Engineer: The target is YcgZ, a two-component-system connector protein from Pantoea, and this sequence may be just one domain of it: MPDKSSETLSCTLREQHLSDEAAIRYLTVGKIVCELMSAEKPINRKAICCKLLKRLEHAGCQEEERVYYRLIRMLFGRY

The binder is an antibody Fv, numbered sequentially along each chain, and it starts as: VH: EVKLEESGGGLVQPGGSMKLSCAASGFTFSDYLMNWVRQSPEKGLEWVAEIQSMGDIVAIYYAESVKERFTILRDDSKSSVYLQMNSLRAEDTGIYYCSRPPDGDDEEYDMVMGVWGAGTTVTVSS VL: DIQMTQSPTSLSASVGETVTITCRTSENINNEITWYQQKQGKSPQVLVYNNDKLDDGVPSRFSGSGSGTQYSLKINSLQPEDFGTYYCQHYYRLPWTFGGGTKLEIK

Folding the sequences together gives this model.
Amino acid sequence: MPDKSSETLSCTLREQHLSDEAAIRYLTVGKIVCELMSAEKPINRKAICCKLLKRLEHAGCQEEERVYYRLIRMLFGRY
Amino acid sequence: EVKLEESGGGLVQPGGSMKLSCAASGFTFSDYLMNWVRQSPEKGLEWVAEIQSMGDIVAIYYAESVKERFTILRDDSKSSVYLQMNSLRAEDTGIYYCSRPPDGDDEEYDMVMGVWGAGTTVTVSS
Amino acid sequence: DIQMTQSPTSLSASVGETVTITCRTSENINNEITWYQQKQGKSPQVLVYNNDKLDDGVPSRFSGSGSGTQYSLKINSLQPEDFGTYYCQHYYRLPWTFGGGTKLEIK
């Protein structure tokens, strides 16, 4: 029942006053991590970035493009 | 000292080609995304292209007005970014700058053009 | 593309005066705006980013404000070194676009 678990977690996040854009970014990364886990692939900056670049290439609207671009920029951090 | 130095500009006829270079020093070049921005009296400041890399992954973006005519490239071993310009037009005339984000802890800095070179002038005229 | 409309196009002021430059945007840019100063013959330099954050080393007489589709740069007590051209630029989504500039001249 993944949908039931997802709905419960979503209610908890709203009680913690997460911004709409921040929540979308977190959920996007979480979905990508789950995709990598399901495919038994490594979870690292490169793998997540490759997924984001593919999502950006096929984005259906400007809001999706903005989310993916901002996440890519975050992963290219200077550490 | 952090420095960016553009070169390769000059006079070129319409339909011609030109390659601009931007040499960087004073920082770890591979850690930074790079932008090309141009400036003309008619259009003011105009973003041209962006390139960022993380290892062997490269993300490249172009302004629509230059897409398929310009190619941005970087060579981290030479601390340089390039702009290959083909099929040049009069509206491509201007001063071309390279830029990178400023240093700092604020994550918003990654979205800012903080360090600029002095620019190199491109004139497309018959 | 997000259009950035700067006003005024030019402005004359005396040292010691306070001036305000305005940038209107065709869409909400969520405060993701940078202000640049360009002196004659030089490249642009950052003054303010994220609407109201001063870049390091920028005097406190500069301030940014606004929200949604209307933003302003205010310069209190103009100094001789403040004359030049000012540009706004958004970084909300690609492509990055600039305002047309405001030339600030000595009166």

Where does it sit?

Analyst: On a mostly helical surface, where the target's basic Lys46, Arg66, Arg70 and Arg73 accompany the aromatic Tyr69 and Phe76, next to a loop carrying Arg78. All structures and binding outcomes here are computer predictions rather than measurements.

Engineer: The first step is VL Y92L. Tyr92 rests against target Arg66 and hydrogen-bonds to it through the backbone. Which binds more strongly, the variant or its parent, the best design so far?

Analyst: Neither; the predictions look equivalent, so the parent stays. Leucine keeps both interactions, and VH Met54 picks up target Lys46. A backbone bond needs no particular side chain, which may explain the tolerance.

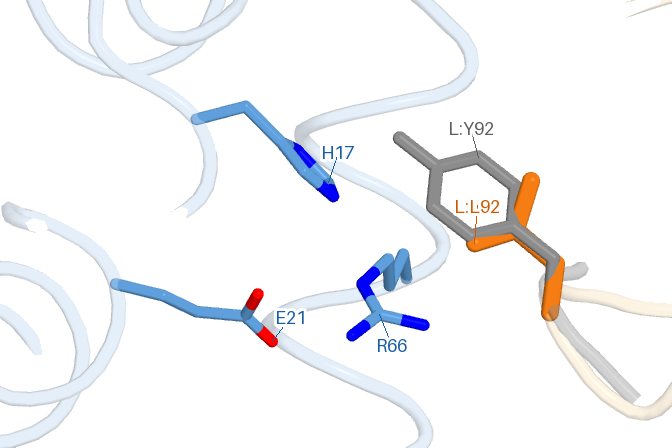
VL Y92L, with the old side chain in gray, the new one in orange, and target His17, Glu21 and Arg66 in blue. Throughout, dashed lines are the polar contacts of just the one model drawn; the discussion ignores those that don't recur across predictions.

Engineer: VL Glu32 forms salt bridges with target Arg66 and Arg70. Does E32Y improve binding?

Analyst: No, it is predicted to bind worse. The tyrosine cannot be placed reliably, but the likely cost is losing the negative charge that pairs with those arginines.

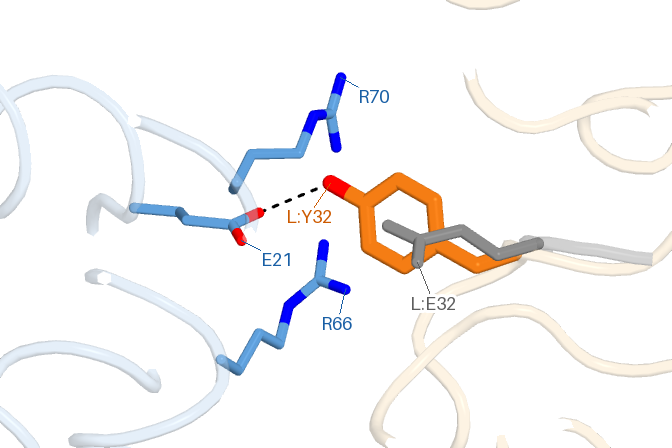
VL E32Y with target Glu21, Arg66 and Arg70.

Engineer: VL Leu94 lies against target Tyr69. If we make L94V, do we lose affinity?

Analyst: Yes, predicted affinity falls. Valine still touches Tyr69, so the contacts alone don't explain it. Perhaps the shorter, beta-branched side chain fits the ring less snugly.

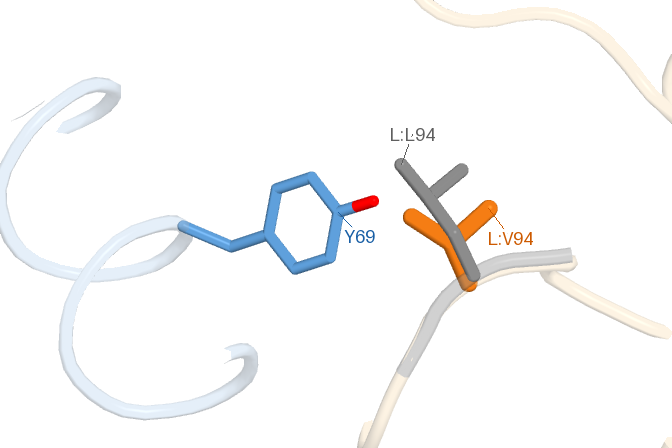
VL L94V with target Tyr69.

Engineer: VH Met111 sits among target Tyr69, Arg70 and Arg73. How does M111L rank against the parent?

Analyst: They come out level in the prediction, and methionine stays. Leucine reaches the same residues, suggesting that hydrophobic bulk matters more here than the sulfur.

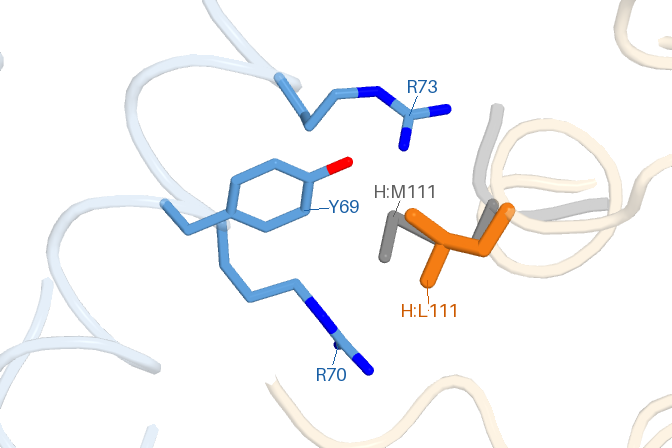
VH M111L with target Tyr69, Arg70 and Arg73.

Engineer: VH Ser53 only grazes target Phe76. Does S53D make the Fv bind better?

Analyst: No, modelled binding weakens. The aspartate's position is uncertain. One possibility is that a charge beside that hydrophobic ring sheds water without finding a partner.

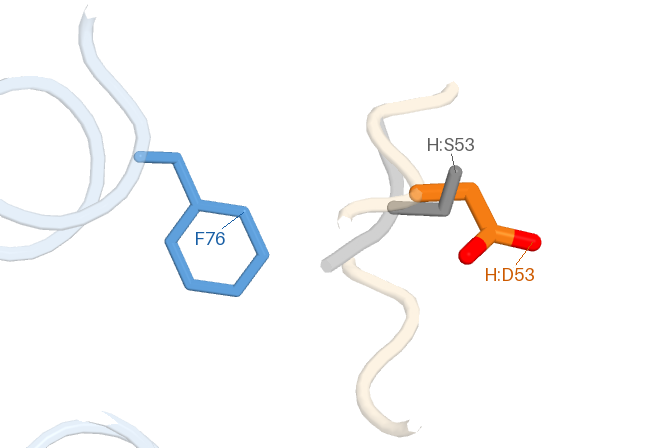
VH S53D with target Phe76.

Engineer: VH Tyr32 has no consistent contact with the target. Does Y32E cost us affinity?

Analyst: No, computed affinity holds, though without a gain we keep tyrosine. The glutamate brushes target Arg78, and VH Met54 meets target Lys46. No salt bridge to Arg78 appears, which may be why the charge adds nothing.

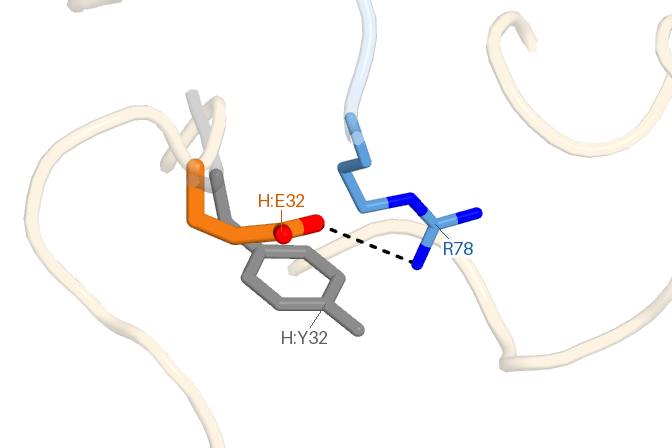
VH Y32E with target Arg78.

Engineer: Take VH Y32H, replacing that same unengaged tyrosine. Is the variant or the parent stronger?

Analyst: Neither is predicted to have the edge. Histidine also finds no lasting contact, so this side chain seems to matter little in the present parent, which is still the starting design.

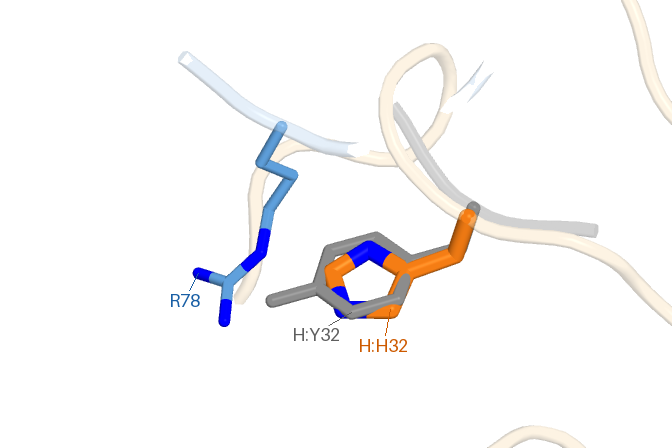
VH Y32H with target Arg78.

Engineer: Back to VL Leu94, against target Tyr69. Does L94W strengthen binding?

Analyst: No, binding is expected to drop. Tryptophan has no well-defined placement and may be too bulky. With valine also losing, the position appears sensitive to size and shape.

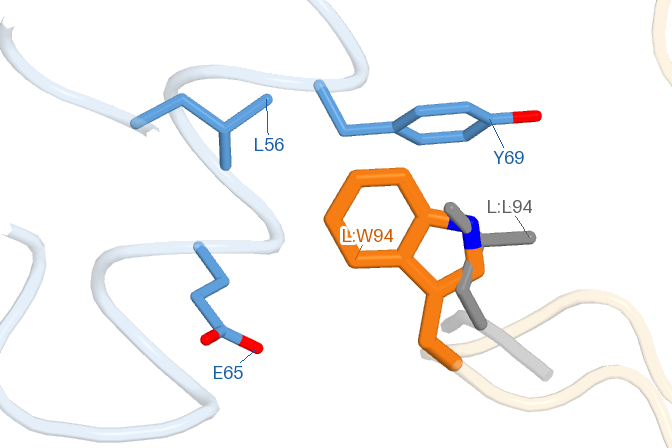
VL L94W with target Leu56, Glu65 and Tyr69.

Engineer: VL Arg93 touches target Gln62 and hydrogen-bonds to it. If we make R93F, do we lose affinity?

Analyst: No, we gain predicted affinity, and this becomes the parent. Phenylalanine gives up the hydrogen bond but lies across target Gln62, Glu63 and Arg66, while VH Met54 adds contact with target Lys46. The ring probably covers the nonpolar stretches of those side chains, and removing a positive charge near Arg66 may help too.

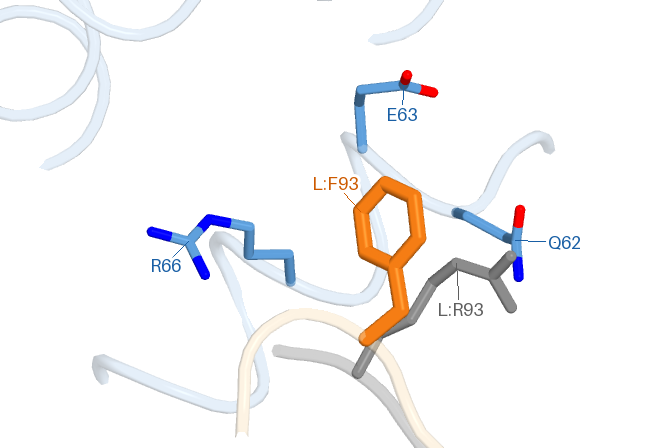
VL R93F with target Gln62, Glu63 and Arg66.

Engineer: In this parent, VH Ile57 nestles against target Lys46, Cys50 and Phe76. Which binds more strongly, I57D or the parent?

Analyst: The parent, by a wide predicted margin. Aspartate takes up no dependable position. Despite the nearby lysine, this spot probably needs a nonpolar group against Phe76 and the lysine's carbon chain.

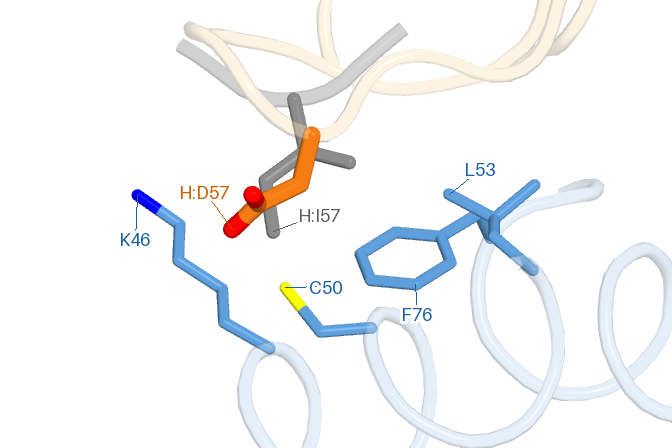
VH I57D with target Lys46, Cys50, Leu53 and Phe76.

Engineer: VL Phe93 now covers target Gln62, Glu63 and Arg66. Does F93G help binding?

Analyst: No, the prediction is for weaker binding. Glycine retains only a faint touch on Gln62, which supports the idea that side-chain packing matters here. It may also loosen the loop.

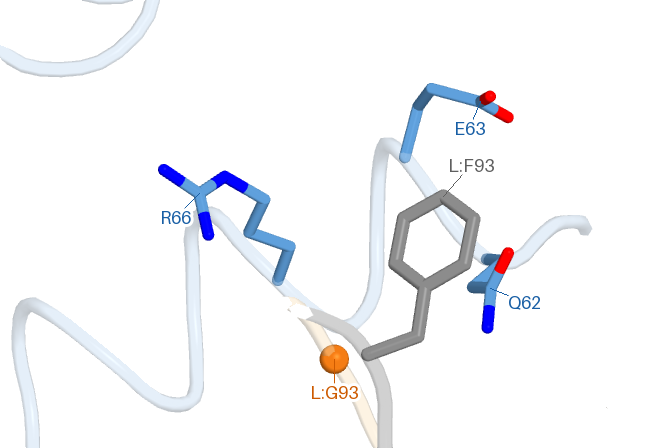
VL F93G with target Gln62, Glu63 and Arg66.

Engineer: And if VL F93V replaces that ring over the same patch, does affinity fall?

Analyst: No, modelled affinity is kept, though phenylalanine remains in the parent. Valine contacts target Gln62 and Arg66, and VL Glu27 gains a hydrogen bond to Gln62. A smaller hydrophobic side chain apparently suffices, perhaps aided by that bond.

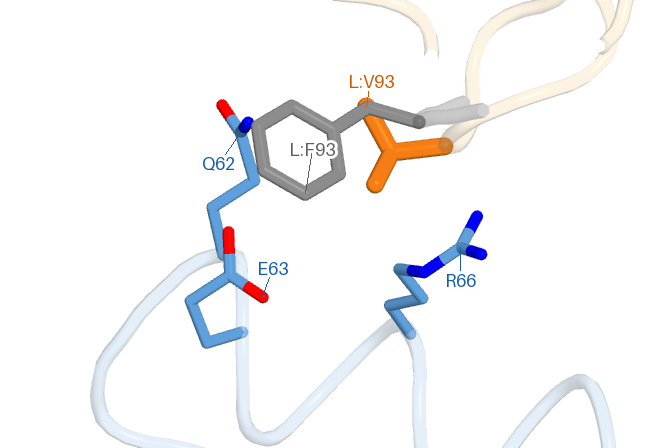
VL F93V with target Gln62, Glu63 and Arg66.

Engineer: VL Tyr92 still has its packing and backbone hydrogen bond with target Arg66. How does Y92F compare with the parent?

Analyst: The variant is predicted to be stronger, so Y92F joins R93F in the parent. Both Arg66 interactions persist, and VH Asp31 gains a salt bridge with target Arg78. The unchanged local contacts don't explain the gain. Since leucine is neutral in the earlier parent, a ring without the hydroxyl may suit this spot best.

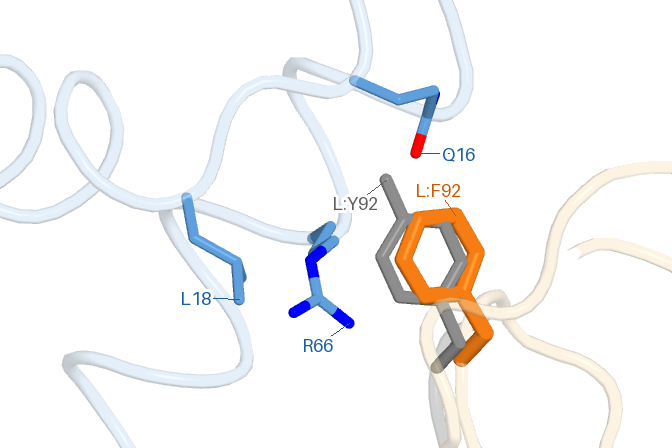
VL Y92F with target Gln16, Leu18 and Arg66.

Engineer: VH D31G replaces the aspartate in that salt bridge to target Arg78. Does binding improve?

Analyst: No, computed binding stays about the same, and we keep aspartate. Glycine hardly reaches Arg78, but VH Asp110 forms a salt bridge with it instead, which plausibly compensates.

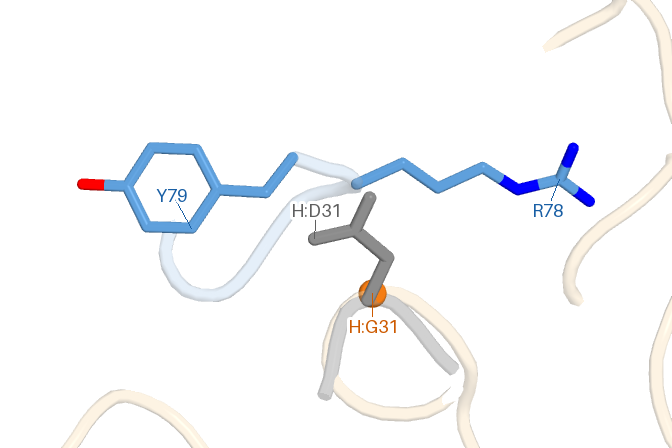
VH D31G with target Arg78 and Tyr79.

Engineer: VH Gln52 leans on target Phe76. Would Q52R lose us affinity?

Analyst: No, predicted affinity rises, and the substitution is carried forward. Arginine hydrogen-bonds to target Tyr69 and the backbone of Gly77, and lies along target Arg73, Phe76 and Tyr79. VH Leu33 shifts from target Arg73 to Arg78, adding a backbone-to-backbone hydrogen bond, and VH Asp31 meets target Tyr79.

There are costs: the new arginine sits near the like-charged Arg73, and the salt bridges from VH Glu50 to target Arg73 and from VH Asp31 to target Arg78 disappear. The longer reach and new hydrogen bonds seem to outweigh them.

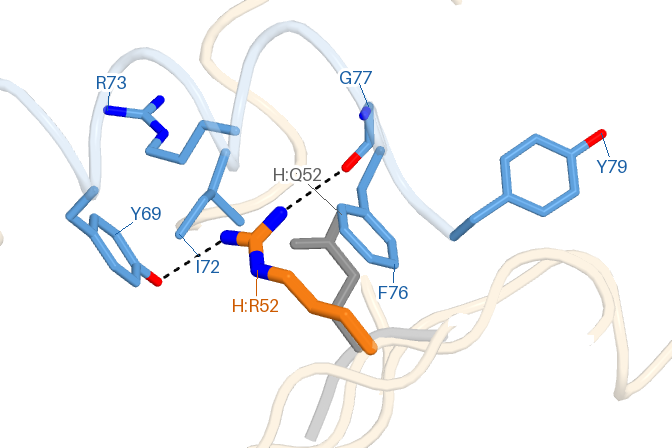
VH Q52R with target Tyr69, Ile72, Arg73, Phe76, Gly77 and Tyr79.

Engineer: Which design comes out best overall?

Analyst: The one combining VL R93F, VL Y92F and VH Q52R. It is predicted to bind far better than the start, with moderate confidence in the modelled interface. Its sequence is: VH: EVKLEESGGGLVQPGGSMKLSCAASGFTFSDYLMNWVRQSPEKGLEWVAEIRSMGDIVAIYYAESVKERFTILRDDSKSSVYLQMNSLRAEDTGIYYCSRPPDGDDEEYDMVMGVWGAGTTVTVSS VL: DIQMTQSPTSLSASVGETVTITCRTSENINNEITWYQQKQGKSPQVLVYNNDKLDDGVPSRFSGSGSGTQYSLKINSLQPEDFGTYYCQHYFFLPWTFGGGTKLEIK

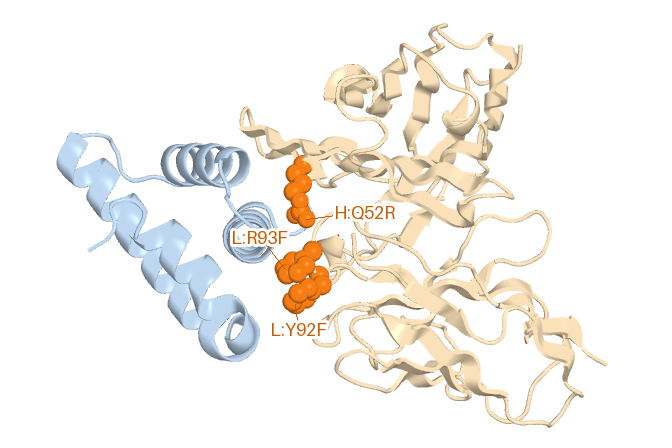
The whole final complex, with the target in pale blue, the binder in pale orange and the side chains that differ from the start as orange spheres.

Engineer: So what does this target want from a binder?

Analyst: In VL, the predictions favor an acid at 32 facing target Arg66 and Arg70, phenylalanine at 92, and a hydrophobic side chain such as phenylalanine or valine at 93. Leucine beats valine and tryptophan at 94 in the starting design, although it is not among the final contacts.

In VH, they favor arginine at 52, reaching target Tyr69 and the terminal loop, and nonpolar bulk at 57 against target Phe76. Methionine or leucine serves at 111, while 31 and 32 tolerate the substitutions tried before Q52R. The final model also pairs VH Asp56 with target Lys46, and VH Glu108 and Asp110 with target Arg73, though no step tests those.

The predictions argue against removing the charge at VL 32, stripping VL 93 to glycine, or putting aspartate beside target Phe76 at VH 53 or especially VH 57. Even on this basic surface, they favor acids where a salt bridge can form and nonpolar side chains where the job is packing.